Designing a nanobody against a Trametes YCII-related protein

The target is a YCII-related domain-containing protein from Trametes, or possibly one domain of it: MSASTPTLNLFHVYAVDKPDSQRTKHAAQHLAQNTPHFQSGVIRLGGALLPADTKSTDPDATTKLNGSFIIVQAESIDVVWGLIKKDVFYTSGEVWDLEKIFVTPVFIPLKEAKFY

The starting binder is a nanobody: QVQLQESGGGLVQPGGSLRLSCAASNLIFGWYTFGWFRQAPGKEREFVAMISSAPGRTDYADSVKGRFTISRDNGKNTVYLQMDSLKPEDTAVYYCAAGLVIKPPSRDPSGYDSWGQGTQVTVSS

The predicted pose of the binder on its target:
Amino acid sequence: MSASTPTLNLFHVYAVDKPDSQRTKHAAQHLAQNTPHFQSGVIRLGGALLPADTKSTDPDATTKLNGSFIIVQAESIDVVWGLIKKDVFYTSGEVWDLEKIFVTPVFIPLKEAKFY
Amino acid sequence: QVQLQESGGGLVQPGGSLRLSCAASNLIFGWYTFGWFRQAPGKEREFVAMISSAPGRTDYADSVKGRFTISRDNGKNTVYLQMDSLKPEDTAVYYCAAGLVIKPPSRDPSGYDSWGQGTQVTVSS
């Protein structure tokens, strides 16, 4: 029996911040935790949410971040939740609203995108 | 453990040009504002230029405006400082710095969390 390549599925994670989010306090640790996942390809795309009245091109947009989104490539939804529950934005209790984290399998027909 | 490595410094005559490079690693490049600072012997480290992340807004110290251009290449994880019309007073060690975009842009060194080791620029006849 030869070893087989594991089947990799795509999941969208959408996480809304608490109203009094301490995102800035934890941002460096959050990014350090996730840099290996971007490098390995476990996280295929990621970014932050903005308030509805903020344009991504506003000069102060990055001071108003109020959530997170990522596309994760993993064997199962349980693996994705494993990553989420280890993230300082989850474990600190001070960033994400734990009742507003949504994980959904997704189909993405566009394999590449360019921005900017 | 963001890592920054400057290169491209050297000796150049007044009126000449140099291009500095700052290679960044162990980071997600788009989450960072980058700055260039410089320090001449016996002087405090001073702001030269900065470039934010998307859209990349730039800011320059008055002493270099119109002569220096900061840019970033997200595909190569590299920041550049093109220095034209160089003057003896531009002689200094030039440092690359990185700070998270979640912070407001800053000319103050305290706004930056990671620093390179510096590259020497000498403008002399």

The site spans the target's helical residues Arg23, Thr24, Ala27, Ala28, Leu31, Asn34, Thr35, Phe38, Gln39, Thr62 and Thr63, strand residues Gly47 and Ala48, and loop residues Ser56 to Asp60, Leu65 and Tyr116. The binder reaches it with three loops, CDR1, CDR2 and CDR3. Numbering is sequential along each chain and follows no antibody scheme.

All structures and outcomes here are computed, not measured. Each step makes replacements in the best design so far, called the incumbent.

The first step changes binder proline 55 to leucine in CDR2 and proline 104 to isoleucine in CDR3. Pro55 grazes target Ser56, and Pro104 has no lasting contact. Is this a gain, a loss or neutral for binding? The prediction is neutral, so the incumbent stays. Leu55 meets target Thr57 and Ile104 meets target Thr63, suggesting that extra contact alone need not help.

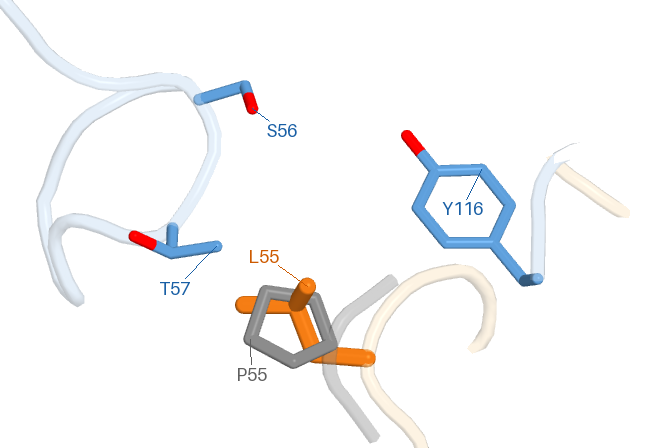
Binder proline 55 to leucine, with the old side chain gray, the new one orange, and target Ser56, Thr57 and Tyr116 blue. Each close-up shows one of several predicted models, with close polar atoms joined by dashes; a bond that most other predictions lack is treated as absent in the text.

Next, binder tyrosine 32 goes to leucine and isoleucine 102 to leucine. Tyr32 brushes target Leu31, while Ile102 in CDR3 rests against target Arg23, Thr24, Ala27 and Leu65. Is the effect enhancing, neutral or detrimental? It is computed to be strongly detrimental. No reliable binding arrangement emerges, so contacts cannot show which replacement is responsible.

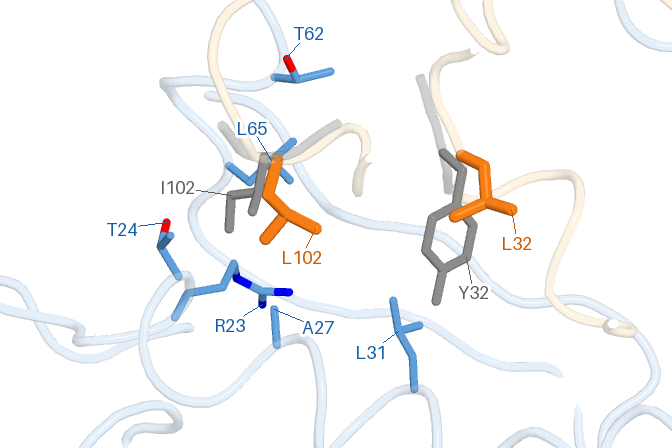
Binder isoleucine 102 and tyrosine 32 to leucine, with target Arg23, Thr24, Ala27, Leu31 and Leu65.

Binder Ile28 in CDR1 lies against target Thr35 and Phe38. Binder Val101 in CDR3 touches target Thr62 and hydrogen-bonds to it through its own backbone. Would changing isoleucine 28 to valine and valine 101 to glutamine give better or worse binding? Far worse, by prediction, with no dependable placement of the binder. Shortening one hydrophobic side chain and making another polar may undermine the fit.

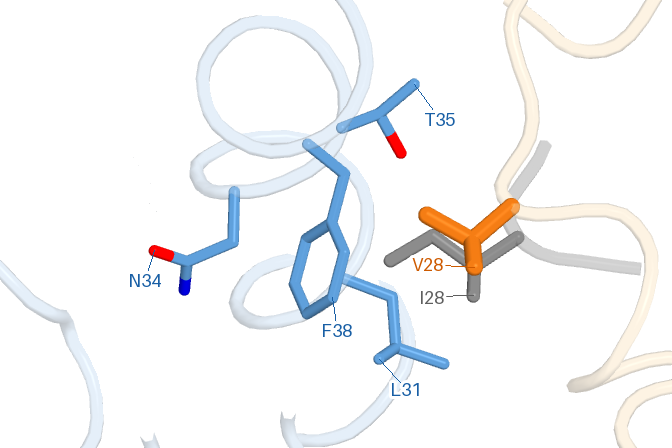
Binder isoleucine 28 to valine, beside target Leu31, Asn34, Thr35 and Phe38.

Now binder arginine 57 goes to aspartate and valine 101 to leucine. Arg57 in CDR2 hydrogen-bonds to the backbone of target Thr57 and leans on target Pro59; Val101 holds target Thr62. Does affinity rise, fall or hold? Predicted affinity falls sharply, and the binder's position becomes uncertain. Reversing a charge near target Asp58 and Asp60, or enlarging the valine, could be the cause.

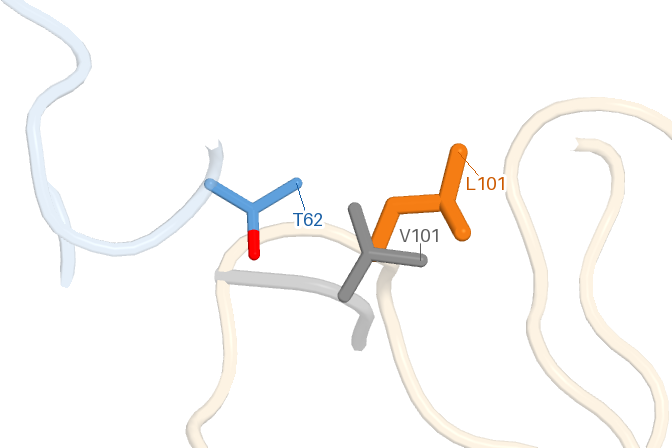
Binder valine 101 to leucine, beside target Thr62.

Binder Ala54 in CDR2 touches target Tyr116, while binder Pro104 lacks a steady partner. Does changing alanine 54 to methionine and proline 104 to asparagine make the binder stick better? Yes, predicted binding improves, and this variant becomes the incumbent. Met54 lies on target Thr57, Asn104 reaches target Thr63, and binder Pro55 now meets target Tyr116. The broader packing probably helps, though neither replacement can take sole credit.

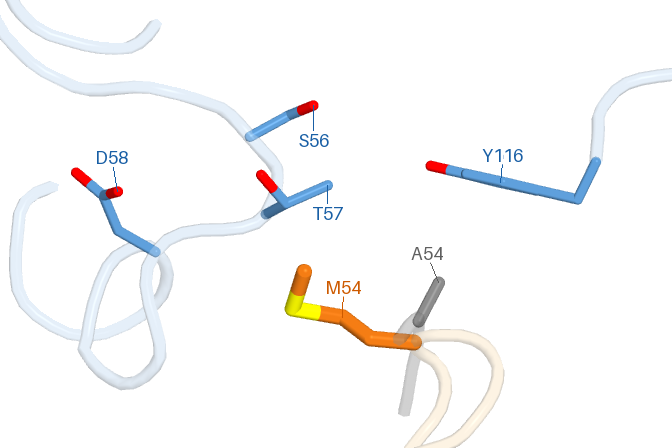
Binder alanine 54 to methionine, with target Ser56, Thr57, Asp58 and Tyr116.

With Pro55 on target Tyr116 and Val101 on target Thr62, is changing binder proline 55 to methionine and valine 101 to histidine likely to strengthen binding? No, it is predicted to weaken it greatly. Met55 touches target Thr57 and Tyr116, His101 keeps the valine's contacts, and binder Leu100 gains target Leu31. However, binder Met54 loses target Thr57. The methionines may compete for space, or histidine may fit poorly.

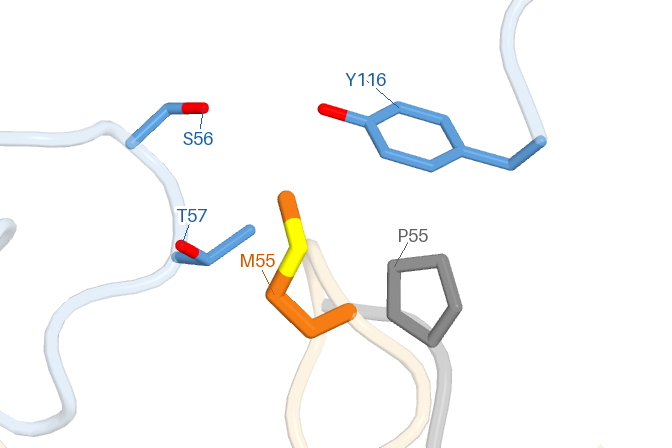
Binder proline 55 to methionine, near target Ser56, Thr57 and Tyr116.

The next step takes binder leucine 27 to methionine and leucine 100 to methionine. Leu27 in CDR1 skims target Thr35 and Gln39; Leu100 in CDR3 covers target Ala27 and Ala28. Gain, loss or neutral? A predicted gain, and both replacements join the incumbent. Met27 only grazes target Thr35, but Met100 adds target Leu31 to the two alanines. Binder Tyr32 also settles on that leucine, and binder Met54 gains target Tyr116. A flexible, unbranched chain at 100 may suit this helix better, though its share is not isolated.

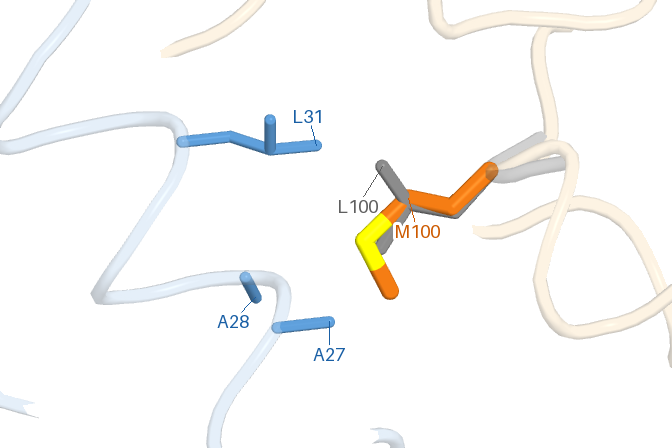
Binder leucine 100 to methionine, with target Ala27, Ala28 and Leu31.

Binder Pro55 and Val101 still contact target Tyr116 and Thr62, respectively. Is changing proline 55 to isoleucine and valine 101 to histidine enhancing, neutral or detrimental? The modelled effect is strongly detrimental. Both new residues keep the old contacts, while binder Met54 loses target Tyr116. That hardly explains so large a drop, but histidine's presence in both this loss and the earlier one makes it a suspect.

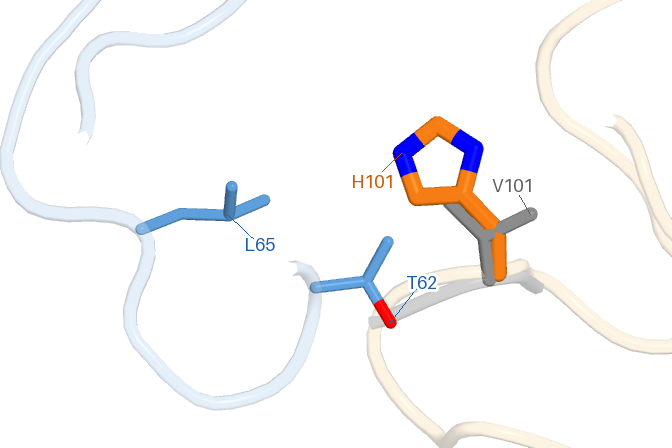
Binder valine 101 to histidine, near target Thr62 and Leu65.

In the incumbent, Ile28 touches target Asn34, Thr35 and Phe38, and Arg57 hydrogen-bonds to the backbone of target Thr57. Would changing isoleucine 28 to proline and arginine 57 to glycine bind better or worse? Worse than the incumbent, by prediction. Pro28 contacts target Leu31 and Phe38, and Gly57 has no stable partner. The missing hydrogen bond and shifted helix packing may both contribute.

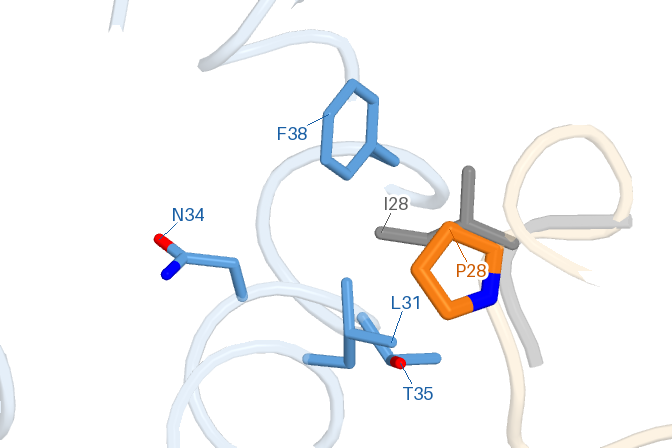
Binder isoleucine 28 to proline, with target Leu31, Asn34, Thr35 and Phe38.

Consider binder tyrosine 32 to histidine and methionine 54 to isoleucine. Tyr32 rests on target Leu31, and Met54 spans target Thr57 and Tyr116. Does this enhance affinity, reduce it or neither? It reduces computed affinity. His32 makes no consistent contact, and Ile54 keeps only target Thr57. Both side chains are shorter and may lack the necessary reach.

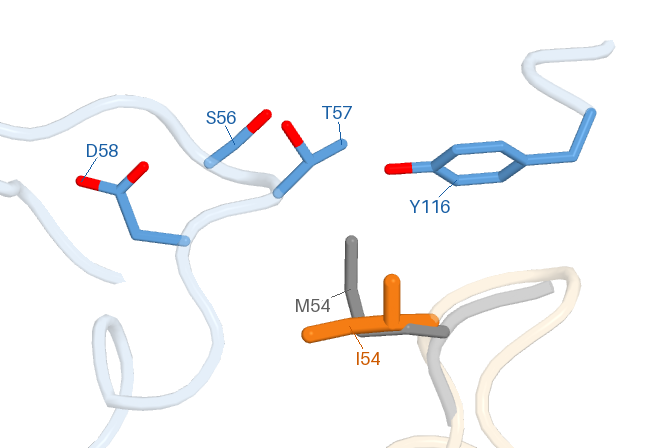
Binder methionine 54 to isoleucine, near target Ser56, Thr57, Asp58 and Tyr116.

Binder Val101 holds target Thr62, and binder Ile102 now sits against target Arg23, Thr24 and Leu65. Does changing valine 101 to proline and isoleucine 102 to valine help the binder stick? No, predicted binding is much worse. Pro101 retains the packing and backbone hydrogen bond, but Val102 loses target Leu65. Valine may be too short there, and proline may strain the loop.

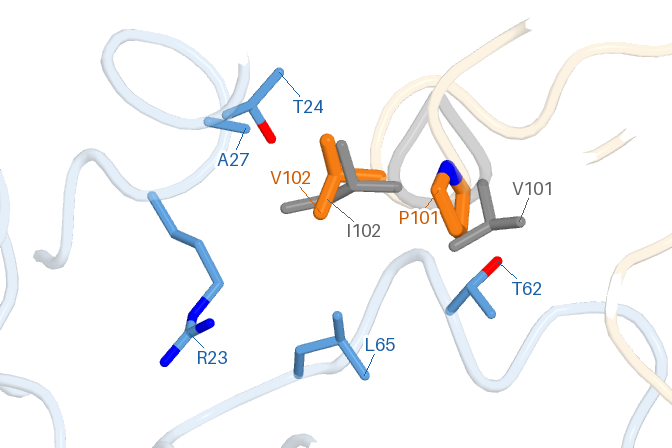
Binder isoleucine 102 to valine and valine 101 to proline, with target Arg23, Thr24, Thr62 and Leu65.

Binder Met27 lightly touches target Thr35, and binder Lys103 has no regular contact. Is changing methionine 27 to threonine and lysine 103 to asparagine likely to strengthen binding? No, weaker binding is expected. Thr27 skims target Leu31, Thr35 and Gln39, and Asn103 grazes target Thr24. Target Leu31 gains binder Ile28 but loses binder Met100, and binder Met54 leaves target Tyr116. Peripheral residues apparently influence how the central ones sit.

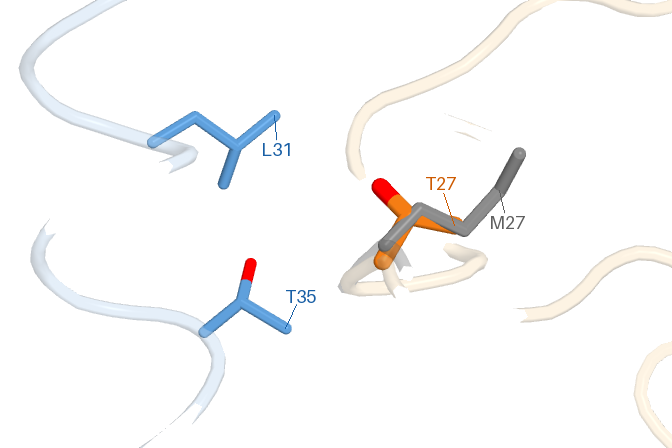
Binder methionine 27 to threonine, beside target Leu31 and Thr35.

Now binder tryptophan 31 goes to phenylalanine and isoleucine 102 to arginine. Trp31 in CDR1 lies over target Leu31, Gly47 and Ala48; Ile102 meets target Arg23, Thr24 and Leu65. Is that a gain, a loss or neutral? A large predicted loss, with no trustworthy structure for the complex. One plausible cause is placing a long, positive side chain in a partly hydrophobic spot beside target Arg23.

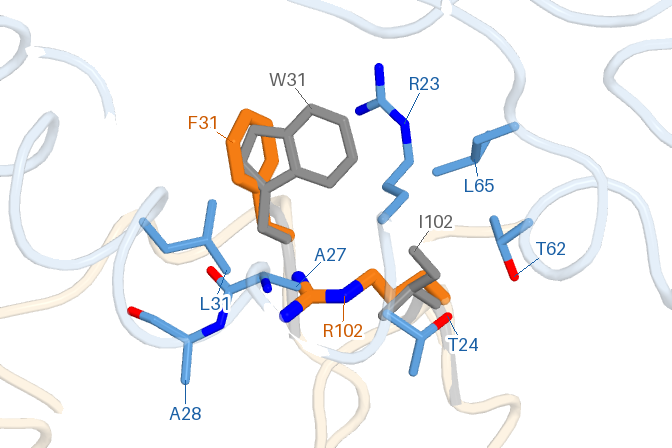
Binder isoleucine 102 to arginine and tryptophan 31 to phenylalanine, laid onto the incumbent's pose, with target Arg23, Thr24, Leu31 and Leu65.

Binder Met100 covers target Ala27, Ala28 and Leu31, while binder Ile102 touches target Arg23, Thr24 and Leu65. Is changing methionine 100 to leucine and isoleucine 102 to leucine enhancing, neutral or detrimental? The prediction is strongly detrimental. Leu100 loses target Leu31, and Leu102 trades target Arg23 for Ala27. Binder Tyr32 and Met54 lose target Leu31 and Tyr116, respectively, although binder Trp31 gains target Leu65 and binder Arg57 hydrogen-bonds to the backbone of target Pro59. Since both replacements remain hydrophobic, shape probably matters.

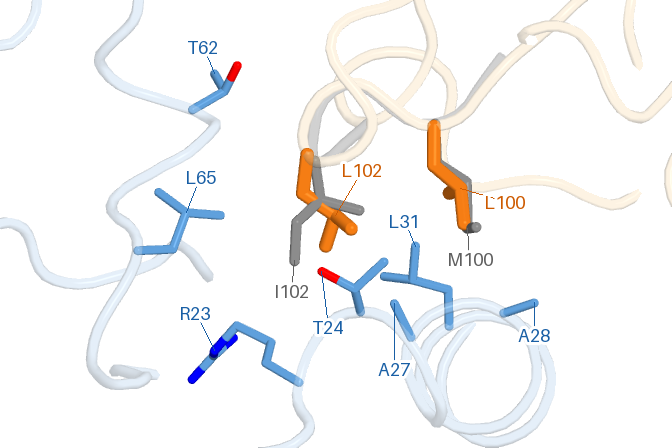
Binder isoleucine 102 and methionine 100 to leucine, with target Arg23, Thr24, Ala27, Ala28, Leu31 and Leu65.

Binder Trp31 rests on target Leu31, Gly47 and Ala48, and binder Asn104 on target Thr63. Would changing tryptophan 31 to leucine and asparagine 104 to lysine give better or worse binding? Far worse, as computed, and the binder finds no convincing position. Leucine may be a poor substitute for a flat ring over the small strand residues, though lysine could also contribute.

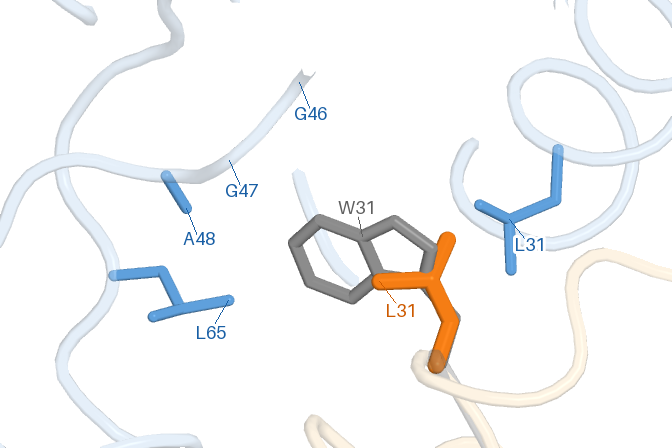
Binder tryptophan 31 to leucine, laid onto the incumbent's pose, with target Leu31, Gly47, Ala48 and Leu65.

Next, binder methionine 27 goes to asparagine and isoleucine 28 to valine. Met27 brushes target Thr35; Ile28 presses on target Asn34, Thr35 and Phe38. Is affinity enhanced, reduced or unchanged? Predicted affinity is greatly reduced. Asn27 meets target Gln39, and Val28 exchanges target Asn34 for Leu31. These shifts do not clearly explain the size of the loss, though valine at 28 again accompanies a large drop.

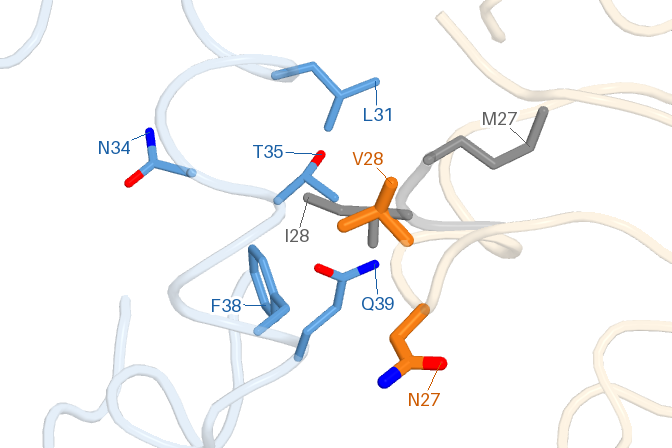
Binder isoleucine 28 to valine and methionine 27 to asparagine, with target Leu31, Asn34, Thr35, Phe38 and Gln39.

Binder Trp31 covers target Leu31, Gly47 and Ala48, whereas Pro109 in CDR3 makes no sustained contact. Does changing tryptophan 31 to phenylalanine and proline 109 to glutamate make the binder stick better? No, modelled binding stays roughly where it was, and the incumbent remains. Phe31 keeps target Leu31 and Gly47, and Glu109 finds no steady partner. A smaller aromatic ring seems sufficient, which points to arginine 102 as the problem in the earlier pairing.

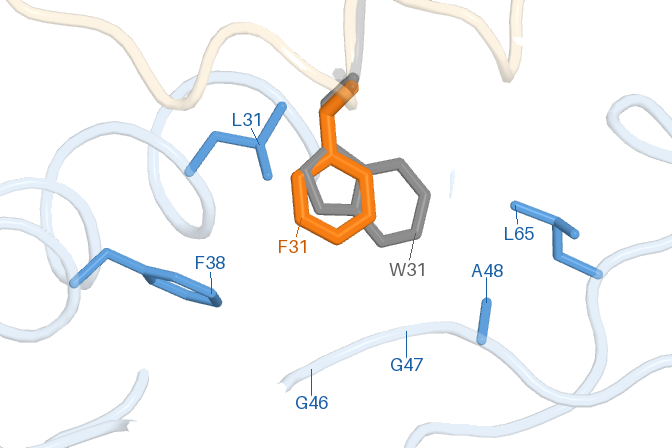
Binder tryptophan 31 to phenylalanine, near target Leu31, Phe38, Gly47, Ala48 and Leu65.

Binder Asn26 skims target Thr35 and Gln39, and binder Trp31 still lies on target Leu31, Gly47 and Ala48. Is changing asparagine 26 to arginine and tryptophan 31 to leucine likely to strengthen binding? No, much weaker binding is predicted, with no reliable arrangement of the complex. Leucine at binder position 31 has now fared badly alongside two different replacements, suggesting that the aromatic ring matters.

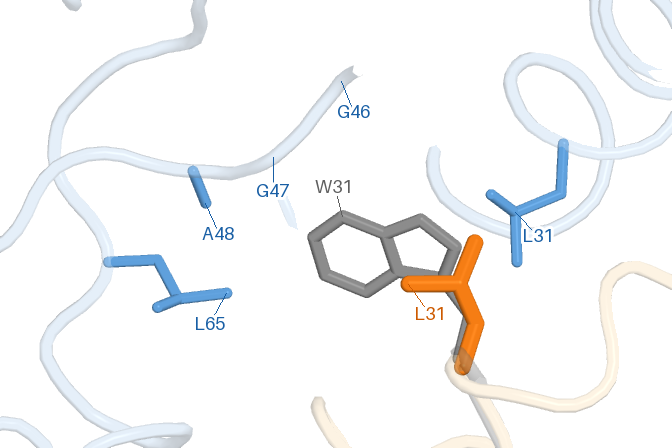
Binder tryptophan 31 to leucine, with target Leu31, Gly46, Gly47, Ala48 and Leu65.

The best design overall carries leucine 27 to methionine, alanine 54 to methionine, leucine 100 to methionine and proline 104 to asparagine. It is predicted to bind better than the start, with moderate confidence in its modelled interface.

Its sequence is: QVQLQESGGGLVQPGGSLRLSCAASNMIFGWYTFGWFRQAPGKEREFVAMISSMPGRTDYADSVKGRFTISRDNGKNTVYLQMDSLKPEDTAVYYCAAGMVIKNPSRDPSGYDSWGQGTQVTVSS

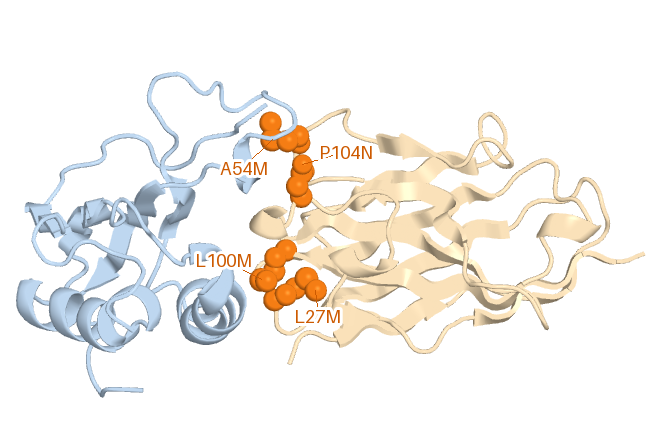
The whole final complex, with the target pale blue, the binder pale orange and side chains that differ from the start as orange spheres.

The predictions favor closely fitted hydrophobic side chains against this target, although paired replacements make each position's preference an inference. In CDR1, they favor Ile28 against target Asn34, Thr35 and Phe38, tryptophan or phenylalanine at 31 over target Leu31 and Gly47, and Tyr32 on target Leu31. In CDR2, they favor a long, flexible Met54 spanning target Thr57 and Tyr116, Pro55 on that tyrosine, and Arg57 donating a hydrogen bond to the target backbone. In CDR3, they favor Met100 along target Ala27, Ala28 and Leu31, compact Val101 at target Thr62, and Ile102 between target Arg23, Thr24 and Leu65. Binder Met27 and Asn104 accompany gains at the edges of the site.

The predictions weigh most against replacing binder Val101 or Ile102, shortening Ile28 to valine, or putting leucine at 31. They also discourage removing Arg57 or shortening Tyr32 and Met54 together. At the central positions, even a chemically similar side chain may be a poor substitute if its length or branching differs.